# Tuning a minibinder against a glycerol uptake antiterminator

The starting design is an 87-residue minibinder that lays four strands across the helices and loops of its target, the glycerol uptake operon antiterminator regulatory protein from Bacillaceae. All structures and outcomes here are computed predictions, not measurements.

Target sequence: MVNIVDIVQSQVISSIKNEKDIRKAIDSTANITFILTGDIITTKDYIEQLKRAGKMTFVHMDFIEGLANTRSAITYIAKVWKPQGIITTKSNLIKYAKEEGLMTIQRIFLIDRNAIKKGIEIAHNCKPDAIEVLPGLMPTVIDELTKITNLPIIAGGLISNKEEILNGLRAGALAVSSGDPSLWNLEL

Starting binder: MKAEEVAEELKEKFPFPIENPEEVVEFLKEKADELMGKDDKAEFSKQFDEKTGYLQVRIKSEKGVYKVLVKSSGKVKIIPLEKRKKR

Modelled complex:
Amino acid sequence: MVNIVDIVQSQVISSIKNEKDIRKAIDSTANITFILTGDIITTKDYIEQLKRAGKMTFVHMDFIEGLANTRSAITYIAKVWKPQGIITTKSNLIKYAKEEGLMTIQRIFLIDRNAIKKGIEIAHNCKPDAIEVLPGLMPTVIDELTKITNLPIIAGGLISNKEEILNGLRAGALAVSSGDPSLWNLEL
Amino acid sequence: MKAEEVAEELKEKFPFPIENPEEVVEFLKEKADELMGKDDKAEFSKQFDEKTGYLQVRIKSEKGVYKVLVKSSGKVKIIPLEKRKKR
Repeated sequence: MVNIVDIVQSQVISSIKNEKDIRKAIDSTANITFILTGDIITTKDYIEQLKRAGKMTFVHMDFIEGLANTRSAITYIAKVWKPQGIITTKSNLIKYAKEEGLMTIQRIFLIDRNAIKKGIEIAHNCKPDAIEVLPGLMPTVIDELTKITNLPIIAGGLISNKEEILNGLRAGALAVSSGDPSLWNLEL
Repeated sequence: MKAEEVAEELKEKFPFPIENPEEVVEFLKEKADELMGKDDKAEFSKQFDEKTGYLQVRIKSEKGVYKVLVKSSGKVKIIPLEKRKKR
């Protein structure tokens, strides 16, 4: 079985926030793409374009208009859209997605230490393939997280330059995501 | 070149998926001088997921971090992440 760590070729993940940036993601060296835009009508086409170009695609469910947070929505995504996986803040959707054989990324916000502790406990209970932590500009927290969880960590949010990516990777992130297309061709 | 040579030795010496991450850390301790040059001290930390066989070892020194990613497939990548020079 292919797992999320095995599919990481570039340590930089393209986070597509606008349809206009799909071509830039296709043409980039970032082999993993997070889809943060679209709706129940348009997102399937985005996934198909990216998959045809060889990208490993993850749908960020929290951002897709018209998509219900239900088991049947997960089943639909798995059977009709067929992304490699999903990203969500909702642990019940992680569980449903795992049942469908999708890769799963649990989103955790680094608000304060109590929220972080609870987020990690929730992730350990729903057992995603990785966690995405936001904002990605907190290397000390990322480093501490590598010591309290064995789950791979993806850092994202507010990343705007190469040094910030390197800081996240040094701190132990498996990969760093950015919505800034100028960062998608860093060969890391 | 040293990073690639160390990665190949690691792939030859250990079974995949990794069964004993501590043995990999000890191997990397022996190779630290080849990777980073001779430093007074290097700190080692690891993150290991038994279910997937994912192992990450970070070798930290004053020069920066060497990140060793060991995948369940037997692929090994060693990434030098040097720190910026201080003013």

The binder's Q47 and R58 sit near target T146, while its Y54 and K71 cover target V5. On the fourth strand, binder L81 rests against target L169 and R170. Each variant is built from and compared with the reference, the best design so far.

## 1. L to E at position 81

Put simply, this mutation is predicted to make the binder stick far less tightly. Leucine lies against target L169 and R170, whereas the glutamate variant has no reliable pose. A charge probably suits this nonpolar packing poorly, even beside an arginine.

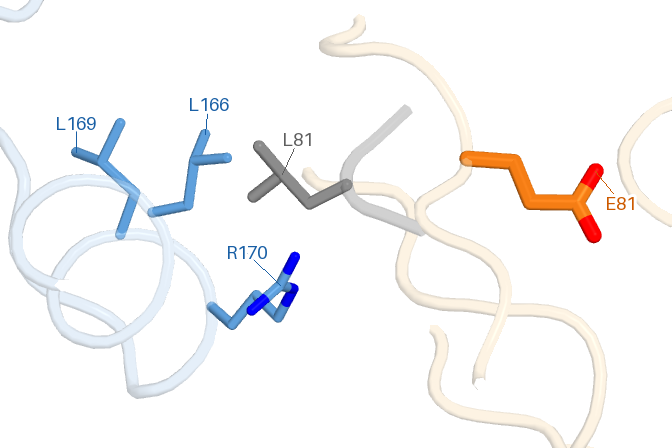
Binder position 81, L (gray) to E (orange), overlaid on the reference pose with target L166, L169 and R170 (blue). Only one of the repeated predictions is pictured each time, with dashes for its possible hydrogen bonds; only those that persist from model to model count as bonds in the text.

## 2. K to Y at position 46

Tyrosine here appears to leave predicted binding about the same. Either side chain only grazes target T146 from the first strand. Binder F48 loses its backbone hydrogen bond to target N150 at little apparent cost, and the reference stands.

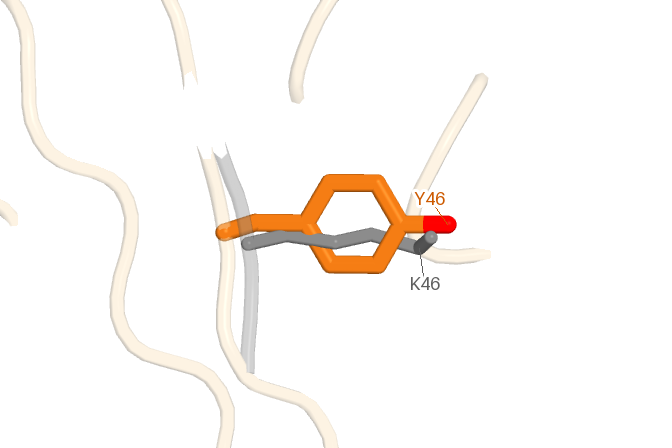
K to Y at binder position 46, with no target residue close enough to draw.

## 3. Q to R at position 56

Per the model, arginine probably lowers affinity sharply. The second-strand glutamine sits against target G172 and hydrogen-bonds to its backbone. The variant cannot be placed with confidence, perhaps because a longer, charged residue lacks room so near the target's main chain.

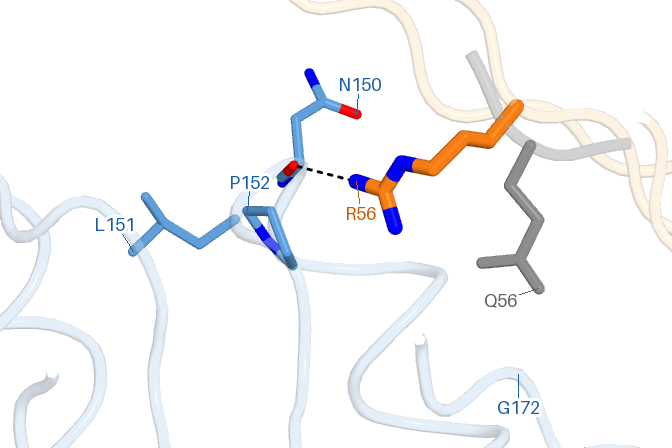
Q to R at binder position 56, with target N150, L151, P152 and G172.

## 4. Q to K at position 47

The model's verdict on lysine is severely impaired binding. Glutamine nestles against target T146 and N150 and hydrogen-bonds to the backbone of T149 and L151. An amide can both donate and accept hydrogen bonds while lysine only donates, which may explain why no convincing complex emerges.

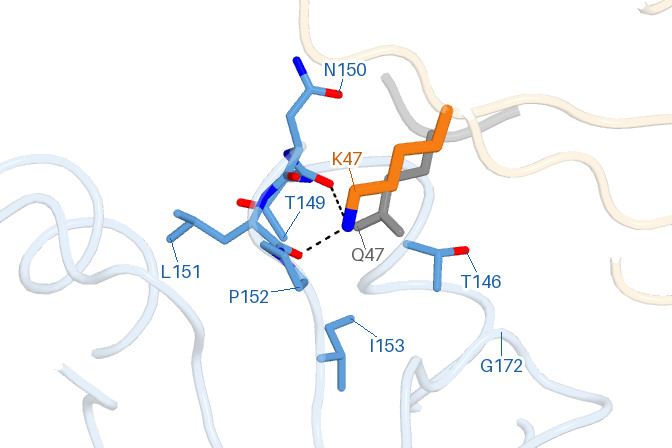
Q to K at binder position 47, with target T146, T149, N150 and L151.

## 5. K to M at position 67 and I to L at position 79

In short, this pair is predicted to make the binder hold more tightly. Methionine trades lysine's hydrogen bonds to the backbone of target L169 and A173 for packing against L169 and G172. Leucine keeps the contact with target Q11 and also reaches L188.

Nearby, binder K77 gains a hydrogen bond to target Q11, and binder L81 meets target L188. Better nonpolar coverage is a plausible cause, though neither mutation can be credited alone. This variant becomes the reference.

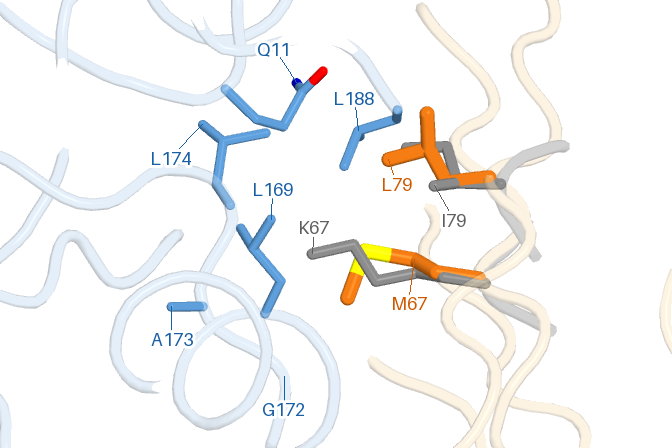
K to M at binder position 67 and I to L at 79, with target Q11, L169, G172, A173 and L188.

## 6. R to F at position 58

Phenylalanine appears to impair modelled binding greatly. The second-strand arginine forms a salt bridge with target D143 and hydrogen-bonds to T146 and the backbone of R170 and A171. A phenyl ring can supply none of these bonds, which likely explains the lack of a dependable pose.

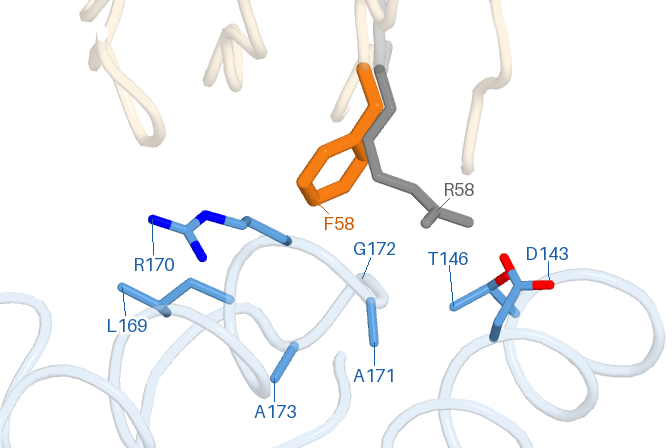
R to F at binder position 58, with target D143, T146, R170 and A171.

## 7. Q to N at position 56

Per the model, asparagine probably boosts affinity. It keeps the hydrogen bond to target G172's backbone without packing against that residue. Binder M67 shifts from target G172 to L174, and binder L81 leaves target L188. The shorter amide may fit a tight space better, consistent with the arginine result. N56 joins the reference.

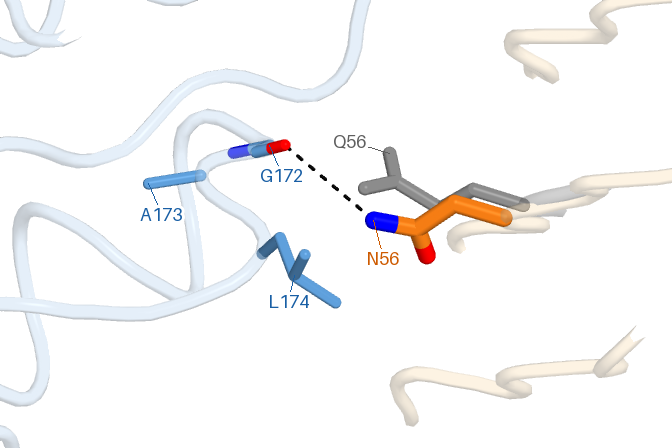
Q to N at binder position 56, with target G172, A173 and L174.

## 8. Y to R at position 54 and K to Y at position 60

For these second-strand mutations, the model returns much poorer binding. R54 touches target N3 and V5 but gives up tyrosine's contact with P152. Y60 replaces a salt bridge to target D143 with a hydrogen bond.

Binder N56 and R58 also lose hydrogen bonds to the target backbone at G172 and R170, and binder M67 leaves target L174. Either mutation could be responsible.

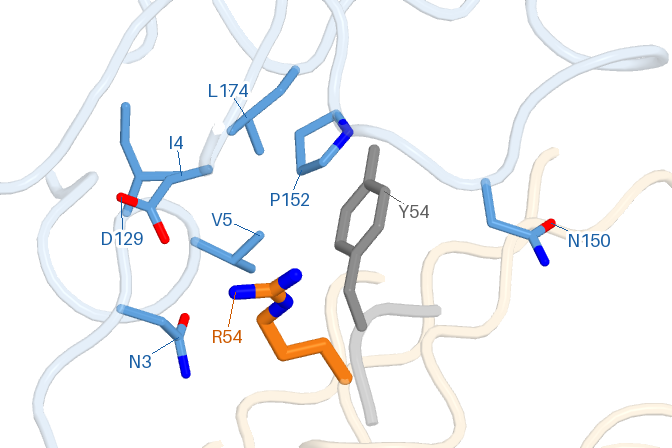
Y to R at binder position 54, with target N3, V5 and P152.

## 9. K to H at position 77 and R to N at position 84

Put simply, the pair is expected to loosen the binder's hold. Fourth-strand K77 hydrogen-bonds to target Q11 and the backbone of Q9, whereas the shorter histidine makes no lasting contact. The loop arginine only brushes target E163 and R170, and asparagine loses even that. The lysine seems the greater loss, though it is not tested separately.

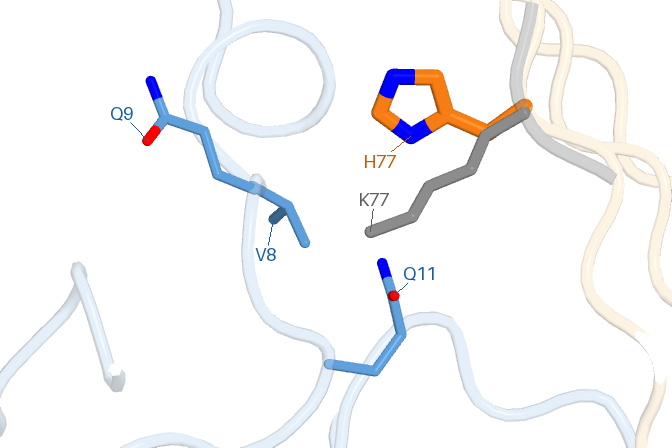
K to H at binder position 77, with target V8, Q9 and Q11.

## 10. Y to E at position 54 and E to R at position 82

Together these appear to weaken predicted binding drastically, leaving no trustworthy pose. Glutamate is probably a poor substitute for a ring lying on target V5 and P152. Binder E82 bonds to target R170 through its backbone, which arginine could also do, but the added positive charge might repel R170.

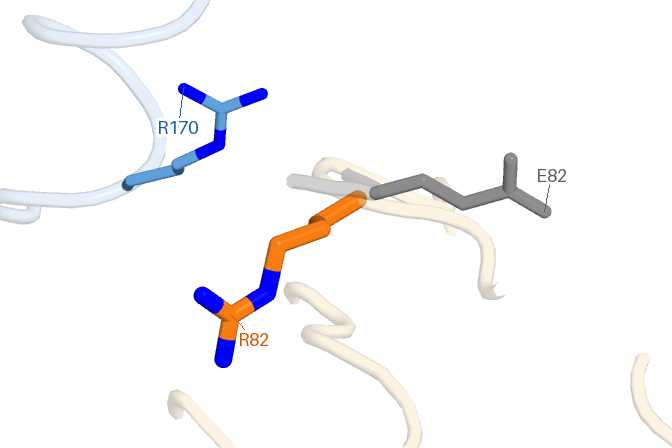
E to R at binder position 82, overlaid on the reference pose with target R170.

## 11. R to V at position 58 and L to E at position 81

According to the model, this combination probably cuts affinity steeply. Valine cannot reproduce arginine's polar network around target D143, and glutamate replaces the leucine lying on target L169, a change already damaging alone. The binder's placement is too uncertain to assign new contacts.

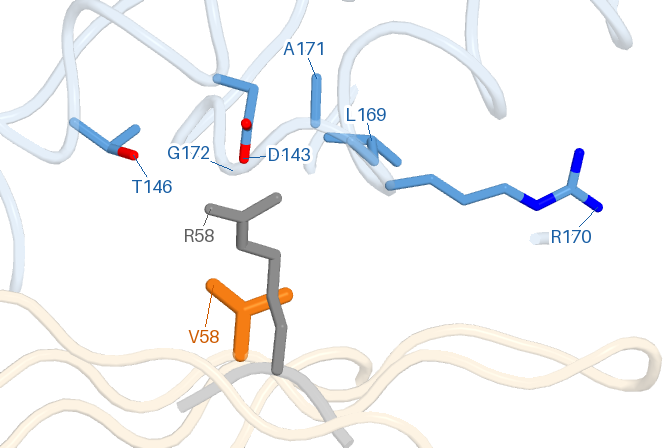
R to V at binder position 58, with target D143, T146, R170 and A171.

## 12. Q to V at position 47 and R to L at position 58

The computed result for this pair is heavily impaired binding. Both original side chains hydrogen-bond to the target backbone near T146, which neither valine nor leucine can do. No clear docking arrangement remains, suggesting that nonpolar bulk cannot replace those bonds.

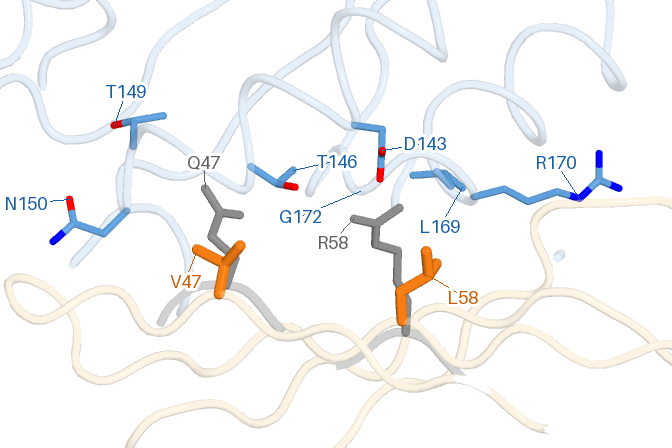
Q to V at binder position 47 and R to L at 58, overlaid on the reference pose with target D143, T146, T149 and N150.

## 13. T to Q at position 52

Simply put, the binder is predicted to stick about as before. The loop threonine skims target N3, while glutamine packs against it, bonds to it through the main chain and hydrogen-bonds to target D129's backbone. Binder L81 regains target L188, but binder D49 loses a hydrogen bond to target N150. These changes may cancel, and the reference keeps T52.

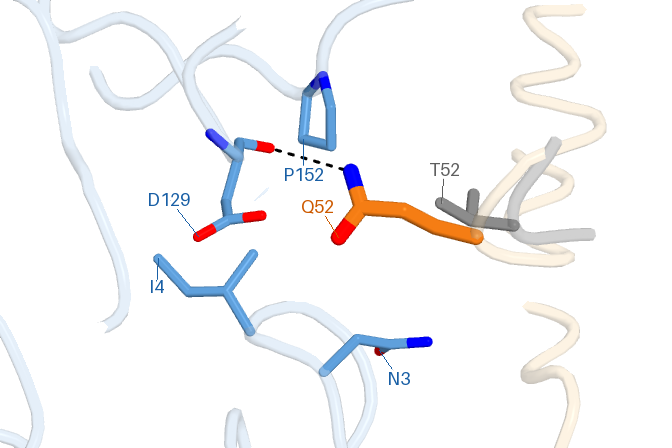
T to Q at binder position 52, with target N3, I4, D129 and P152.

## 14. S to V at position 45 and K to Y at position 46

These mutations appear to improve predicted binding, and both enter the reference. The contacts do not explain why: neither first-strand position touches the target consistently, before or after, and binder D49 loses its hydrogen bond to target N150. Valine and tyrosine both favor strands, so they might steady the sheet.

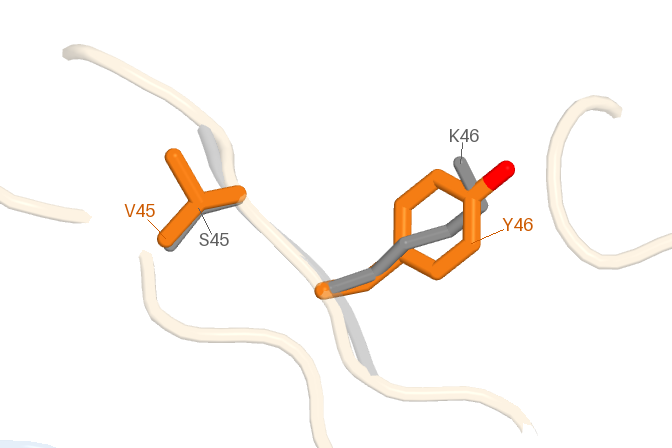
S to V at binder position 45 and K to Y at 46, with no target residue close enough to draw.

## 15. Y to L at position 54 and R to A at position 84

Per the model, the pair probably lowers affinity a great deal. L54 contacts target N3 and V5 but not P152, while binder position 84 stays peripheral. As in the R54 variant, binder N56 and R58 lose hydrogen bonds to target G172 and R170. That repetition suggests the tyrosine helps seat the whole second strand.

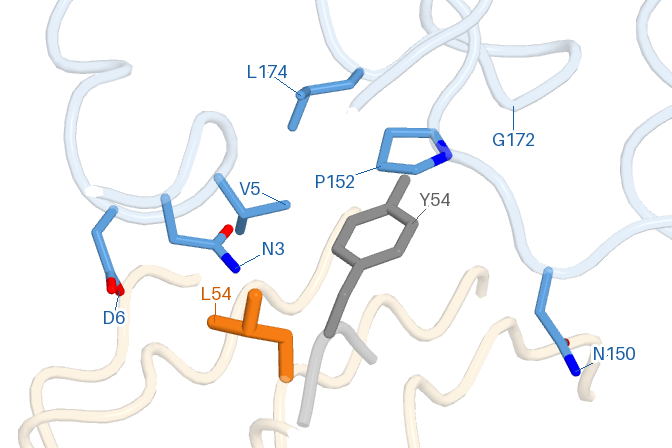
Y to L at binder position 54, with target N3, V5, P152 and G172.

## 16. T to Q at position 52 and L to F at position 81

Here the model reports far weaker binding. Q52 again engages target N3 and D129. F81 adds target L166 to leucine's packing partners but loses the backbone hydrogen bond to R170, while binder M67 and L79 part from target L174 and L188. Since Q52 alone is roughly neutral in an earlier reference, the bulky ring is the likelier cause.

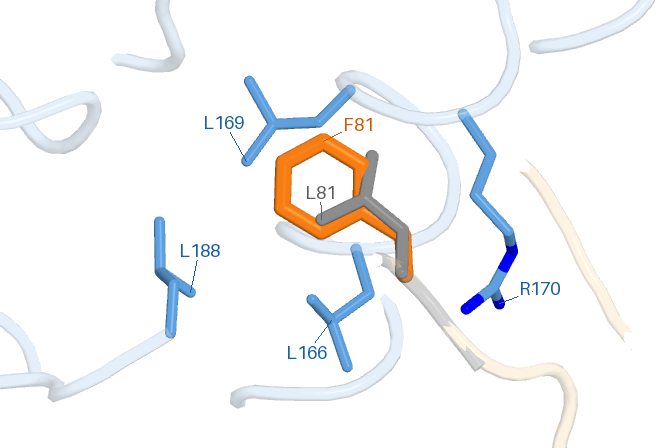
L to F at binder position 81, with target L166, L169, R170 and L188.

## What this target wants

The best design is variant 14, predicted to bind far better than the start. It carries V45, Y46, N56, M67 and L79.

Final binder: MKAEEVAEELKEKFPFPIENPEEVVEFLKEKADELMGKDDKAEFVYQFDEKTGYLNVRIKSEKGVYMVLVKSSGKVKILPLEKRKKR

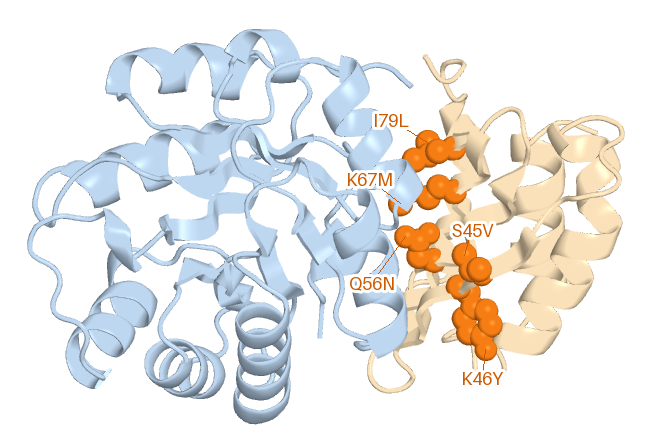
The final complex, with the target pale blue, the binder pale orange and side chains that differ from the start as orange spheres.

The predictions favor precise polar partners for the target's exposed backbone: glutamine at binder position 47, a short amide at 56, probably lysine at 77, and arginine at 58, which also pairs with target D143. Around these they favor well-fitted packing, with binder Y54 over target V5 and P152, and binder M67, L79 and L81 against target L174, L188 and L169, respectively. The binder's V45 and Y46 help as a pair without steady contact.

They disfavor lysine at binder position 47, arginine at 56, a nonpolar residue at 58 and glutamate at 81. Less directly, paired mutations warn against removing the ring at 54 or adding one at 81.